Mutating a minibinder against a bacterial HIT family protein

The target is a bacterial HIT family protein with this sequence: MTFQLDDRLRDDCHVLGRLPAGLVLLHRNAALPWFILVPETDVAELHQLPDALRISLVGAQDGLARFVARRFECHKLNVAALGNQVRQLHVHVIGRFEGDPCWPGPVWGRLPPGPAYGRAELDDLRAGLGDAIAMVPL

The starting binder has this sequence: MEVLRAVKRVRIEAEDGSRPPFTVYRAWIFRNEETGRYNVMVSLRRASGRVVRRHASVDGDFARVKVRGKTYFVYFEE

Predicted complex (target, then binder):
Amino acid sequence: MTFQLDDRLRDDCHVLGRLPAGLVLLHRNAALPWFILVPETDVAELHQLPDALRISLVGAQDGLARFVARRFECHKLNVAALGNQVRQLHVHVIGRFEGDPCWPGPVWGRLPPGPAYGRAELDDLRAGLGDAIAMVPL
Amino acid sequence: MEVLRAVKRVRIEAEDGSRPPFTVYRAWIFRNEETGRYNVMVSLRRASGRVVRRHASVDGDFARVKVRGKTYFVYFEE
Repeated sequence: MTFQLDDRLRDDCHVLGRLPAGLVLLHRNAALPWFILVPETDVAELHQLPDALRISLVGAQDGLARFVARRFECHKLNVAALGNQVRQLHVHVIGRFEGDPCWPGPVWGRLPPGPAYGRAELDDLRAGLGDAIAMVPL
Repeated sequence: MEVLRAVKRVRIEAEDGSRPPFTVYRAWIFRNEETGRYNVMVSLRRASGRVVRRHASVDGDFARVKVRGKTYFVYFEE
């Protein structure tokens, strides 16, 4: 039995690449830098992860957070696991700005339709993540 | 909620009078649901070809955008 990315996550996101901790996704709505880490696991909750994978995921989350904060010069990050609509475990890492469409509220269910990422931009992000956190591009 | 419009033309100036090291090639204005105020997201292209995105509040027909500690004025021209 192989890990399979949830169809809604696949539909809503670009798959940027893979880390030992799991997949790195980018939400297609480019109104905010909305990254998602998806550990390759069948457990639904962070506290259920084996210790080795949980430690690896925290490291990936830290590395991704530093990349996003620096690349987009974010005012704040929002880091959260929700799971009410997509049960598959996934951790959001979202760049936030005092001028962003949803500030100071959460983005879930509130982010207006925005522009899309272009291919060159996605390739540059993949290269940047490769350099910063050793992500293997997909 | 809605993205209200893509901005067709933008002009950019550095606050310090220097030549901006990039161009603004896309800008989108949206309404913030909590405050009712308008915000813009701009896509900036550097000479290297790198594209970065920034957010700012709209002040009439312009916005103040920070990039790496420097402030730029982005003017919306229709």

Every structure and effect described here is a computed prediction, and none rests on a binding measurement.

The starting binder is the first template, the best design so far against which a round is judged. Round 1 changes phenylalanine 30 to arginine and arginine 54 to tyrosine. Phe30 lies against target Ala31 and Pro101, and Arg54 forms a salt bridge with target Glu73. The predicted effect is strongly negative, and the binder cannot be placed reliably. Putting charge into a nonpolar contact and removing an ion pair could each be responsible.

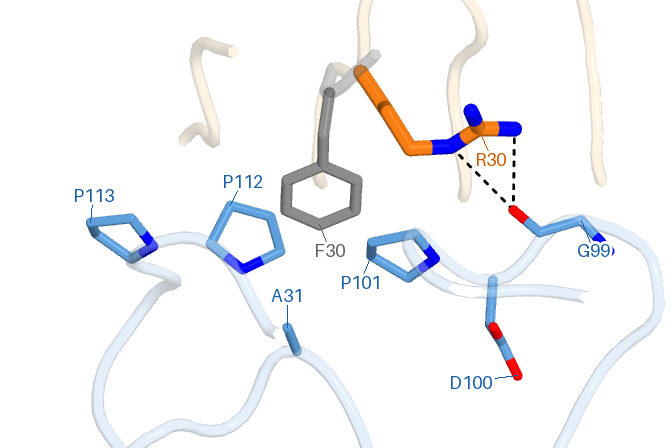
Phenylalanine 30 to arginine near target Ala31 and Pro101, with the old side chain gray, the new one orange and target residues blue. Throughout, dashed lines are the polar contacts of just the one model drawn; the discussion ignores those that don't recur across predictions.

Round 2 changes methionine 41 to leucine, on a strand where the methionine touches target Ala30, Ala31 and Pro115. The predicted effect is neutral, so the template stands. Leucine keeps Ala31 and Pro115 while binder Arg53 picks up Ala30, suggesting that either greasy side chain serves.

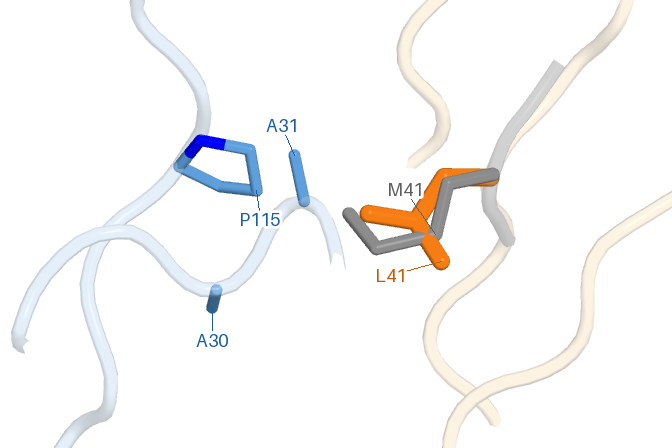
Methionine 41 to leucine, with target Ala30, Ala31 and Pro115.

Round 3 combines arginine 31 to asparagine, asparagine 32 to leucine, lysine 66 to arginine and arginine 68 to phenylalanine. Asn32 hydrogen bonds to the target backbone at Asp100, Pro101 and Trp103. Arg68 bonds through its backbone to target Glu73, which Lys66 only grazes, and Arg31 has no lasting contact. The predicted effect is negative by a wide margin, leaving no dependable binding mode. Leu32 is a plausible culprit because its side chain cannot hydrogen bond, though it is not tested alone.

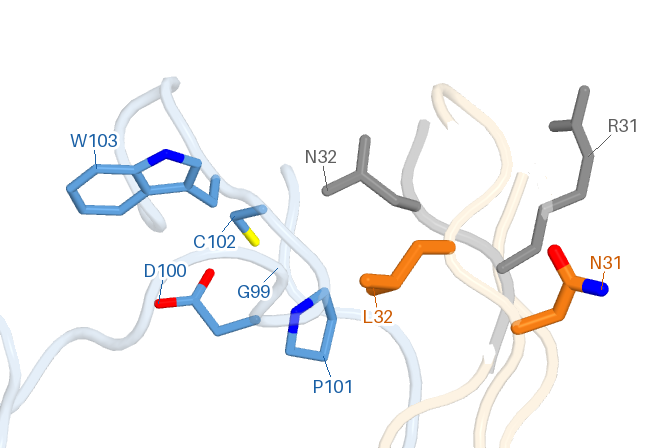
Asparagine 32 to leucine and arginine 31 to asparagine, with target Gly99 through Trp103.

Round 4 changes histidine 55 to threonine. This strand residue rests against target Phe97 and hydrogen bonds to the backbone of target Ala31. The predicted effect is negative, and the complex becomes uncertain. Threonine is probably too short to stand in for the ring.

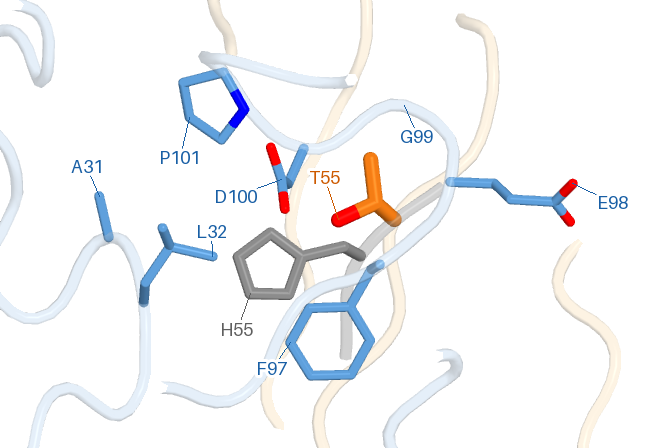
Histidine 55 to threonine, with target Ala31 and Phe97.

Round 5 pairs arginine 31 to isoleucine with glycine 69 to aspartate, at positions that make no persistent target contact. Here the predicted effect is negative, with no trustworthy placement of the binder. Contacts do not explain this, although replacing a loop glycine may strain the binder's fold.

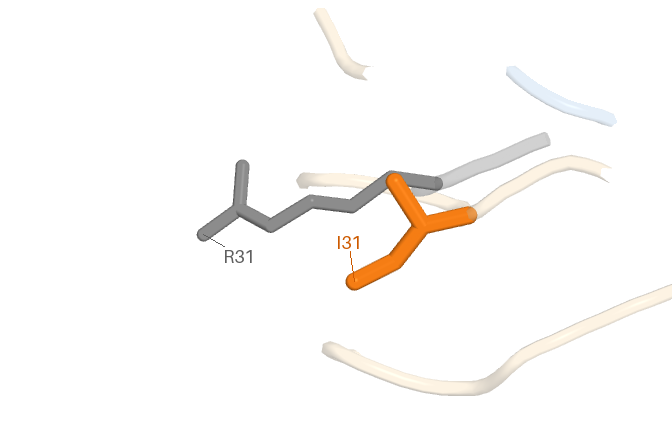
Arginine 31 to isoleucine, with no target residue near enough to draw.

Round 6 changes arginine 54 to leucine and arginine 68 to lysine. Both arginines engage target Glu73, the first by a salt bridge and the second through its backbone. The predicted effect is strongly negative, and no convincing complex forms. Since lysine keeps the charge and backbone at 68, suspicion falls on the lost salt bridge, without proof.

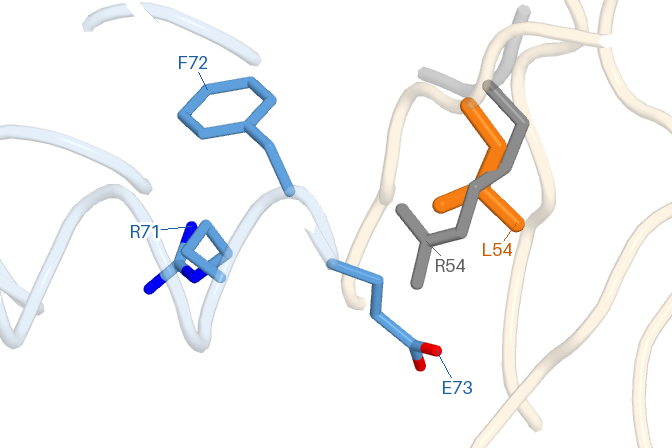
Arginine 54 to leucine, with target Arg71, Phe72 and Glu73.

Round 7 brings glutamate 33 to glutamine and arginine 53 to alanine. Glu33, in a loop, has no regular partner. Arg53 touches target Tyr117, bonds to the backbone of target Ala116 and pairs with target Glu121. The predicted effect is positive, and both mutations enter the template. Gln33 hydrogen bonds to the target backbone at Pro101 and Arg110, Ala53 meets target Phe72, and binder Arg26 takes over the Glu121 salt bridge. That handover may make Arg53 dispensable, but the two mutations cannot be credited separately.

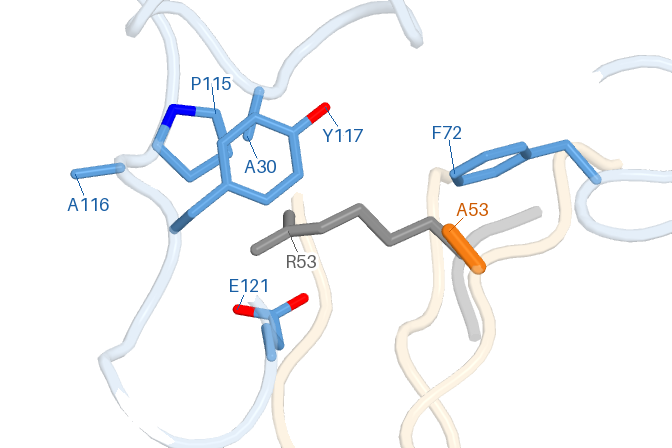
Arginine 53 to alanine, with target Phe72, Ala116, Tyr117 and Glu121.

Round 8 combines leucine 4 to glycine, asparagine 32 to histidine, glutamine 33 to asparagine and glutamate 34 to phenylalanine. Leu4 has no stable contact. Asn32 bonds to target Asp100 and Trp103, Gln33 bonds to target Pro101 and Arg110, and Glu34 touches target Pro104. Together their predicted effect is negative. His32 and Asn33 keep most of the hydrogen bonds, and Phe34 spreads over target Cys102 through Gly105, but binder Asn39, Ala53 and Arg54 each lose a contact. Gains along one loop may come at the expense of the fit elsewhere.

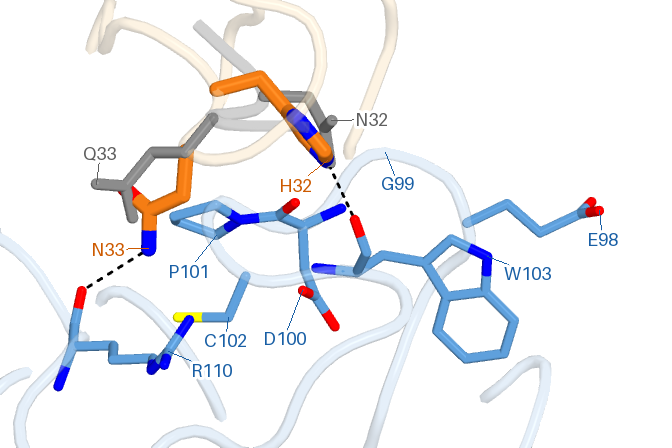
Asparagine 32 to histidine and glutamine 33 to asparagine, with target Asp100, Pro101, Trp103 and Arg110.

Round 9 changes leucine 4 to alanine, in the first strand, where the leucine has no consistent target partner. The predicted effect is positive, and Ala4 joins the template. Both Ala4 and binder Phe30 now reach target Pro112. A smaller side chain may let this proline-rich loop approach, without the backbone looseness that glycine brings.

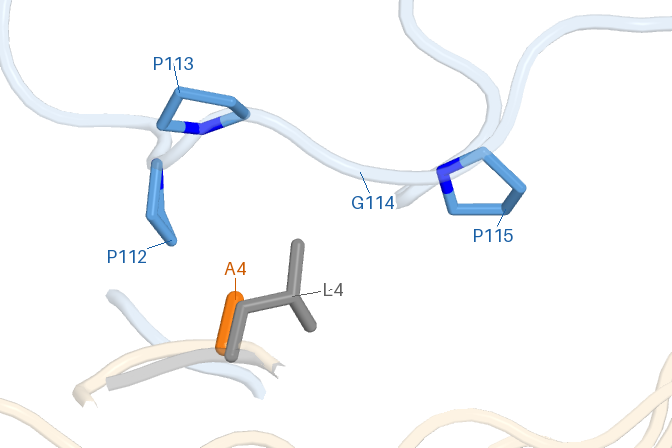
Leucine 4 to alanine, with target Pro112 through Pro115.

Round 10 changes phenylalanine 30 to tyrosine. In this template the ring touches target Ala31, Pro101, Pro112 and Gly114. The predicted effect is large and negative. Tyrosine retains only Pro101, and binder Asn39 loses its bond to the backbone of target Gly99, although binder Asn32 and Glu34 gain polar contacts. With these neighbors, the added hydroxyl seems to displace the ring from its nonpolar seat.

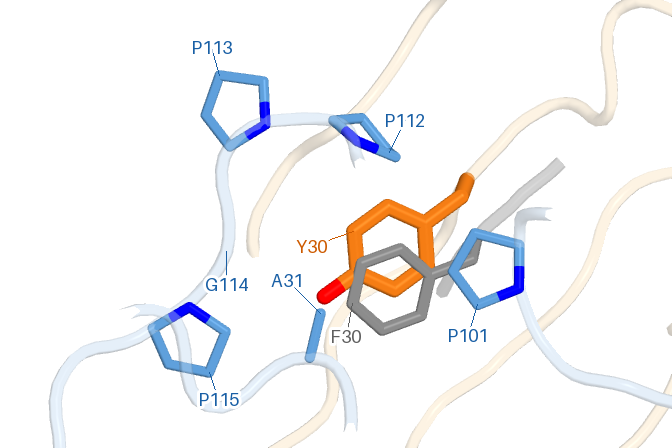
Phenylalanine 30 to tyrosine, with target Ala31, Pro101, Pro112 and Gly114.

Round 11 changes arginine 50 to isoleucine. The arginine lies beside the like-charged target Arg71 and forms a salt bridge with target Asp124. The predicted effect comes out negative. Isoleucine still touches Asp124 but cannot pair with it, and binder Ala4 loses target Pro112. A nonpolar side chain probably suits this charged surface poorly.

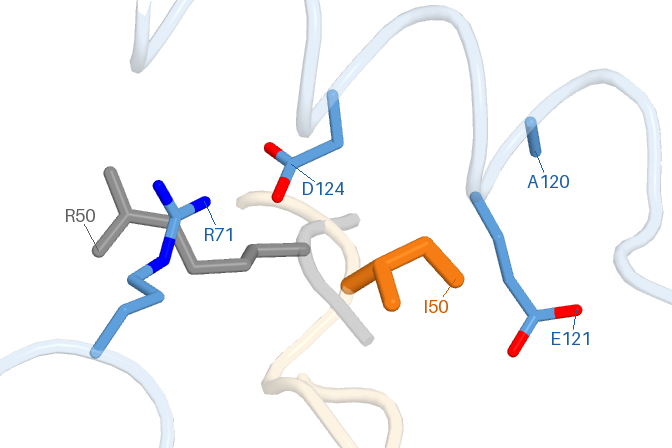
Arginine 50 to isoleucine, with target Arg71 and Asp124.

Round 12 combines tryptophan 28 to phenylalanine, phenylalanine 30 to tyrosine, asparagine 32 to serine and methionine 41 to asparagine. On the target, Trp28 covers Gly114 and Pro115, Phe30 touches Ala31, Pro101, Pro112 and Gly114, Asn32 bonds to Asp100 and Trp103, and Met41 meets Ala30, Ala31 and Pro115. The predicted effect is strongly negative. Phe28 keeps both contacts, Tyr30 moves toward target Gly99 and Asp100, and Asn41 bonds to the backbone of target Ala30 and Ala31. Ser32 loses its hold, perhaps for lack of reach, but the blame cannot be apportioned.

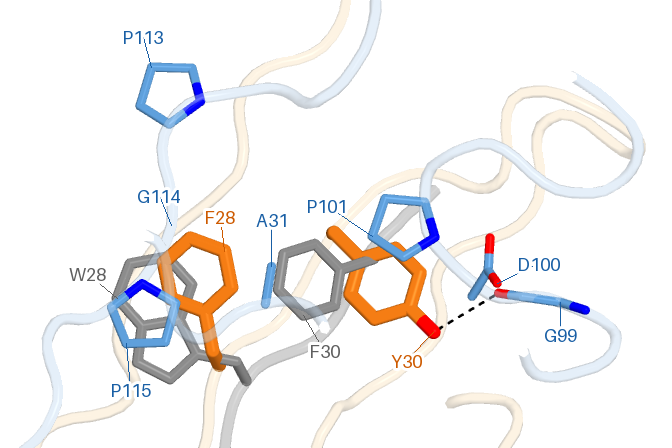
Phenylalanine 30 to tyrosine and tryptophan 28 to phenylalanine, with target Gly99, Asp100, Pro101, Gly114 and Pro115.

Round 13 changes phenylalanine 73 to leucine, a binder strand position with no sustained target contact. The predicted effect is negligible, and the template keeps Phe73. Leucine also stays clear of the target and presumably serves the fold about as well.

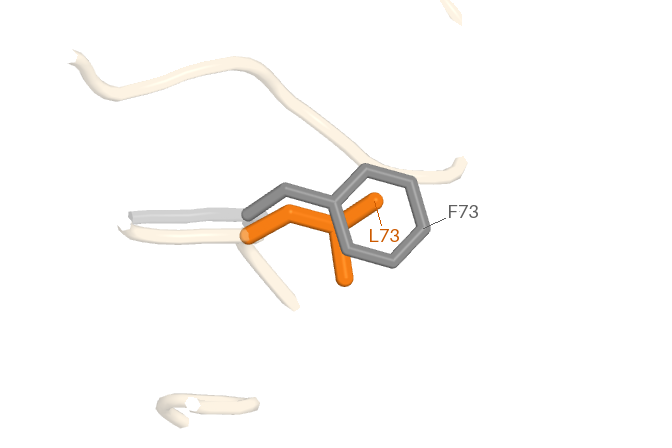
Phenylalanine 73 to leucine, with no target residue within drawing range.

Round 14 changes phenylalanine 30 to aspartate, replacing the ring that contacts target Ala31, Pro101, Pro112 and Gly114. The predicted effect is heavily negative, and the binder finds no reliable position. A short, charged side chain likely leaves this patch unfilled and is costly to strip of water.

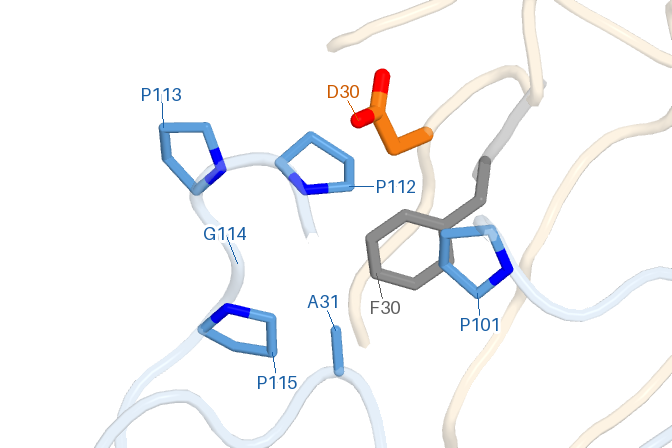
Phenylalanine 30 to aspartate, with target Ala31, Pro101, Pro112 and Gly114.

Round 15 changes valine 51 to phenylalanine, where the valine touches only target Glu121. The predicted effect is positive, so Phe51 is carried forward. The ring lies along target Ala120, Glu121 and Asp124, and its backbone bonds to target Arg71 and Asp124. Elsewhere, binder Ala4 and Phe30 release target Pro112, and Phe30 gains target Pro115. Broader coverage of the target helix is the likely benefit.

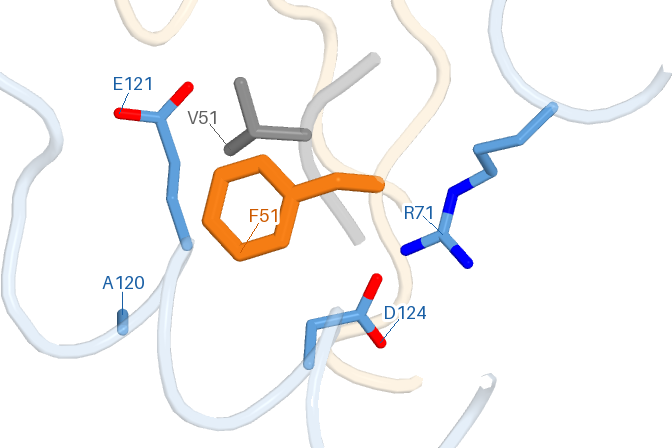
Valine 51 to phenylalanine, with target Arg71, Ala120, Glu121 and Asp124.

Round 16 pairs serine 43 to threonine with histidine 55 to valine. Ser43 hydrogen bonds to target Glu121, and His55 touches target Phe97 and Gly99. For this pair the predicted effect is strongly negative. Neither replacement holds a contact, the binder shifts, and its Phe30 leaves target Ala31 and Pro115. As in round 4, a short branched residue seems inadequate at 55, though Thr43 may contribute.

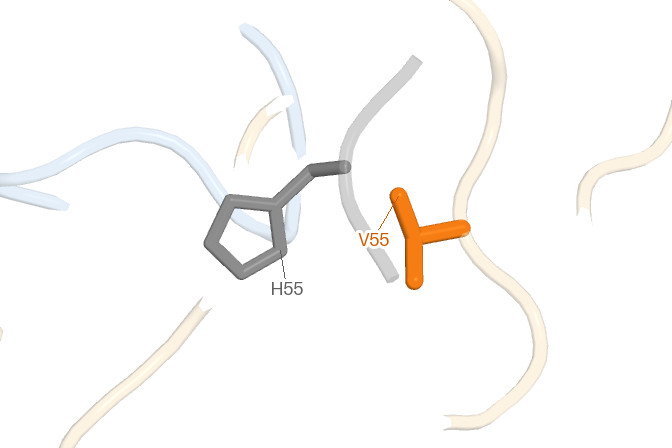
Histidine 55 to valine, with the old binder overlaid on the new pose and no target residue near enough to draw.

Round 17 changes phenylalanine 30 to tyrosine in the current template, where the ring touches target Ala31, Pro101 and Pro115. The predicted effect is negative. Tyr30 settles against target Asp100 and Pro101, and binder Trp28 gains target Ala31 and Pro101, but binder Met41 loses target Phe97 and binder Asn39 loses its packing against target Gly99. The rearrangement apparently costs more than it returns.

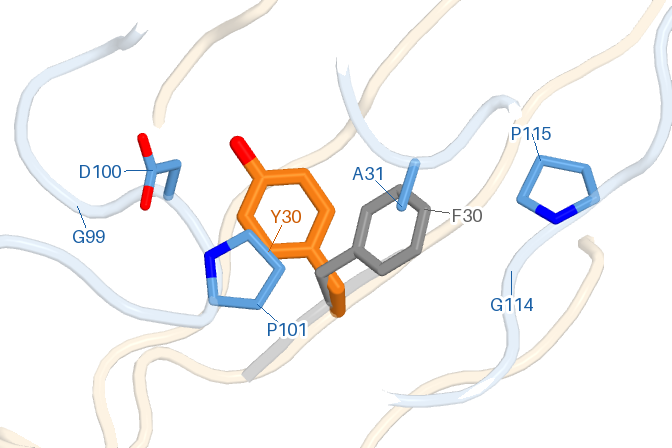
Phenylalanine 30 to tyrosine, with target Ala31, Asp100, Pro101 and Pro115.

Round 18 changes arginine 50 to glutamate. The arginine now only brushes target Asp124. The predicted effect is neutral, and the template is unchanged. Glutamate is equally peripheral, which suggests that the sign of the charge matters little once the salt bridge is absent.

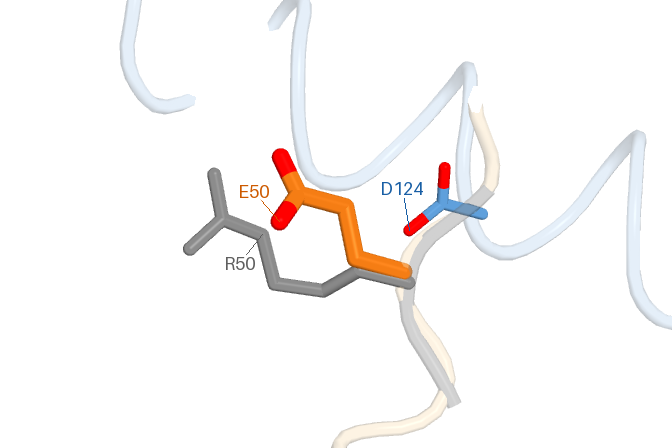
Arginine 50 to glutamate, with target Asp124.

Round 19 combines alanine 6 to leucine, phenylalanine 30 to tyrosine, methionine 41 to asparagine and arginine 50 to glutamate. Ala6 has no regular contact, Phe30 touches target Ala31, Pro101 and Pro115, Met41 meets target Phe97, and Arg50 skims target Asp124. The predicted effect is positive, and all four enter the template. Leu6 lightly touches target Pro115, and Glu50 stays marginal. Tyr30 lies against target Asp100 and Pro101, Trp28 takes up target Ala31 and Pro101, and Asn41 bonds to the backbone of target Ala30 and Ala31.

Since Tyr30 alone is unfavorable and Glu50 alone is neutral, the gain probably involves Asn41, Leu6 or cooperation among the mutations. Tyr30 and Asn41 also appear in round 12, so that pair is not sufficient and may need Trp28 and Asn32 beside it.

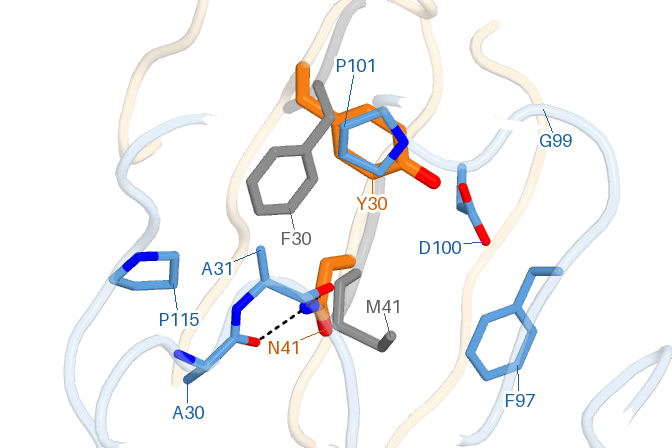
Phenylalanine 30 to tyrosine and methionine 41 to asparagine, with target Ala30, Ala31, Asp100 and Pro101.

The round 19 design is the best overall, predicted to be far better than the start and to form a well-defined interface. Its sequence is: MEVARLVKRVRIEAEDGSRPPFTVYRAWIYRNQETGRYNVNVSLRRASGEFVARHASVDGDFARVKVRGKTYFVYFEE

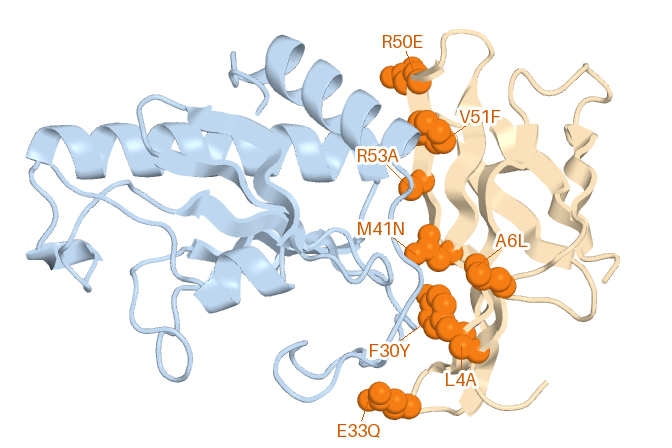
The final complex, with the target pale blue, the binder pale orange and side chains that differ from the start as orange spheres.

Against this target, the predictions favor aromatic rings over its prolines and small residues, flanked by amides that bond to its exposed backbone. Binder Trp28 and a ring at 30 cover the area around target Ala31, Pro101 and Pro115. Phenylalanine is the safer choice at 30, as tyrosine succeeds only alongside other mutations. Binder Asn32, Gln33 and Asn39 hold the target loop from Gly99 to Arg110, and Asn41 binds the backbone of target Ala30 and Ala31.

The remainder of the predicted interface favors binder Phe51 on the target helix at Ala120 to Asp124, His55 against target Phe97, and salt bridges from binder Arg54 to target Glu73 and from binder Arg26 to target Glu121. Alanine suits binder position 4 and is accepted at 53. The predictions disfavor charge at 30, short branched residues at 55 and isoleucine at 50. Replacing Asn32 or Arg54 also looks risky, though that evidence comes only from combined mutations.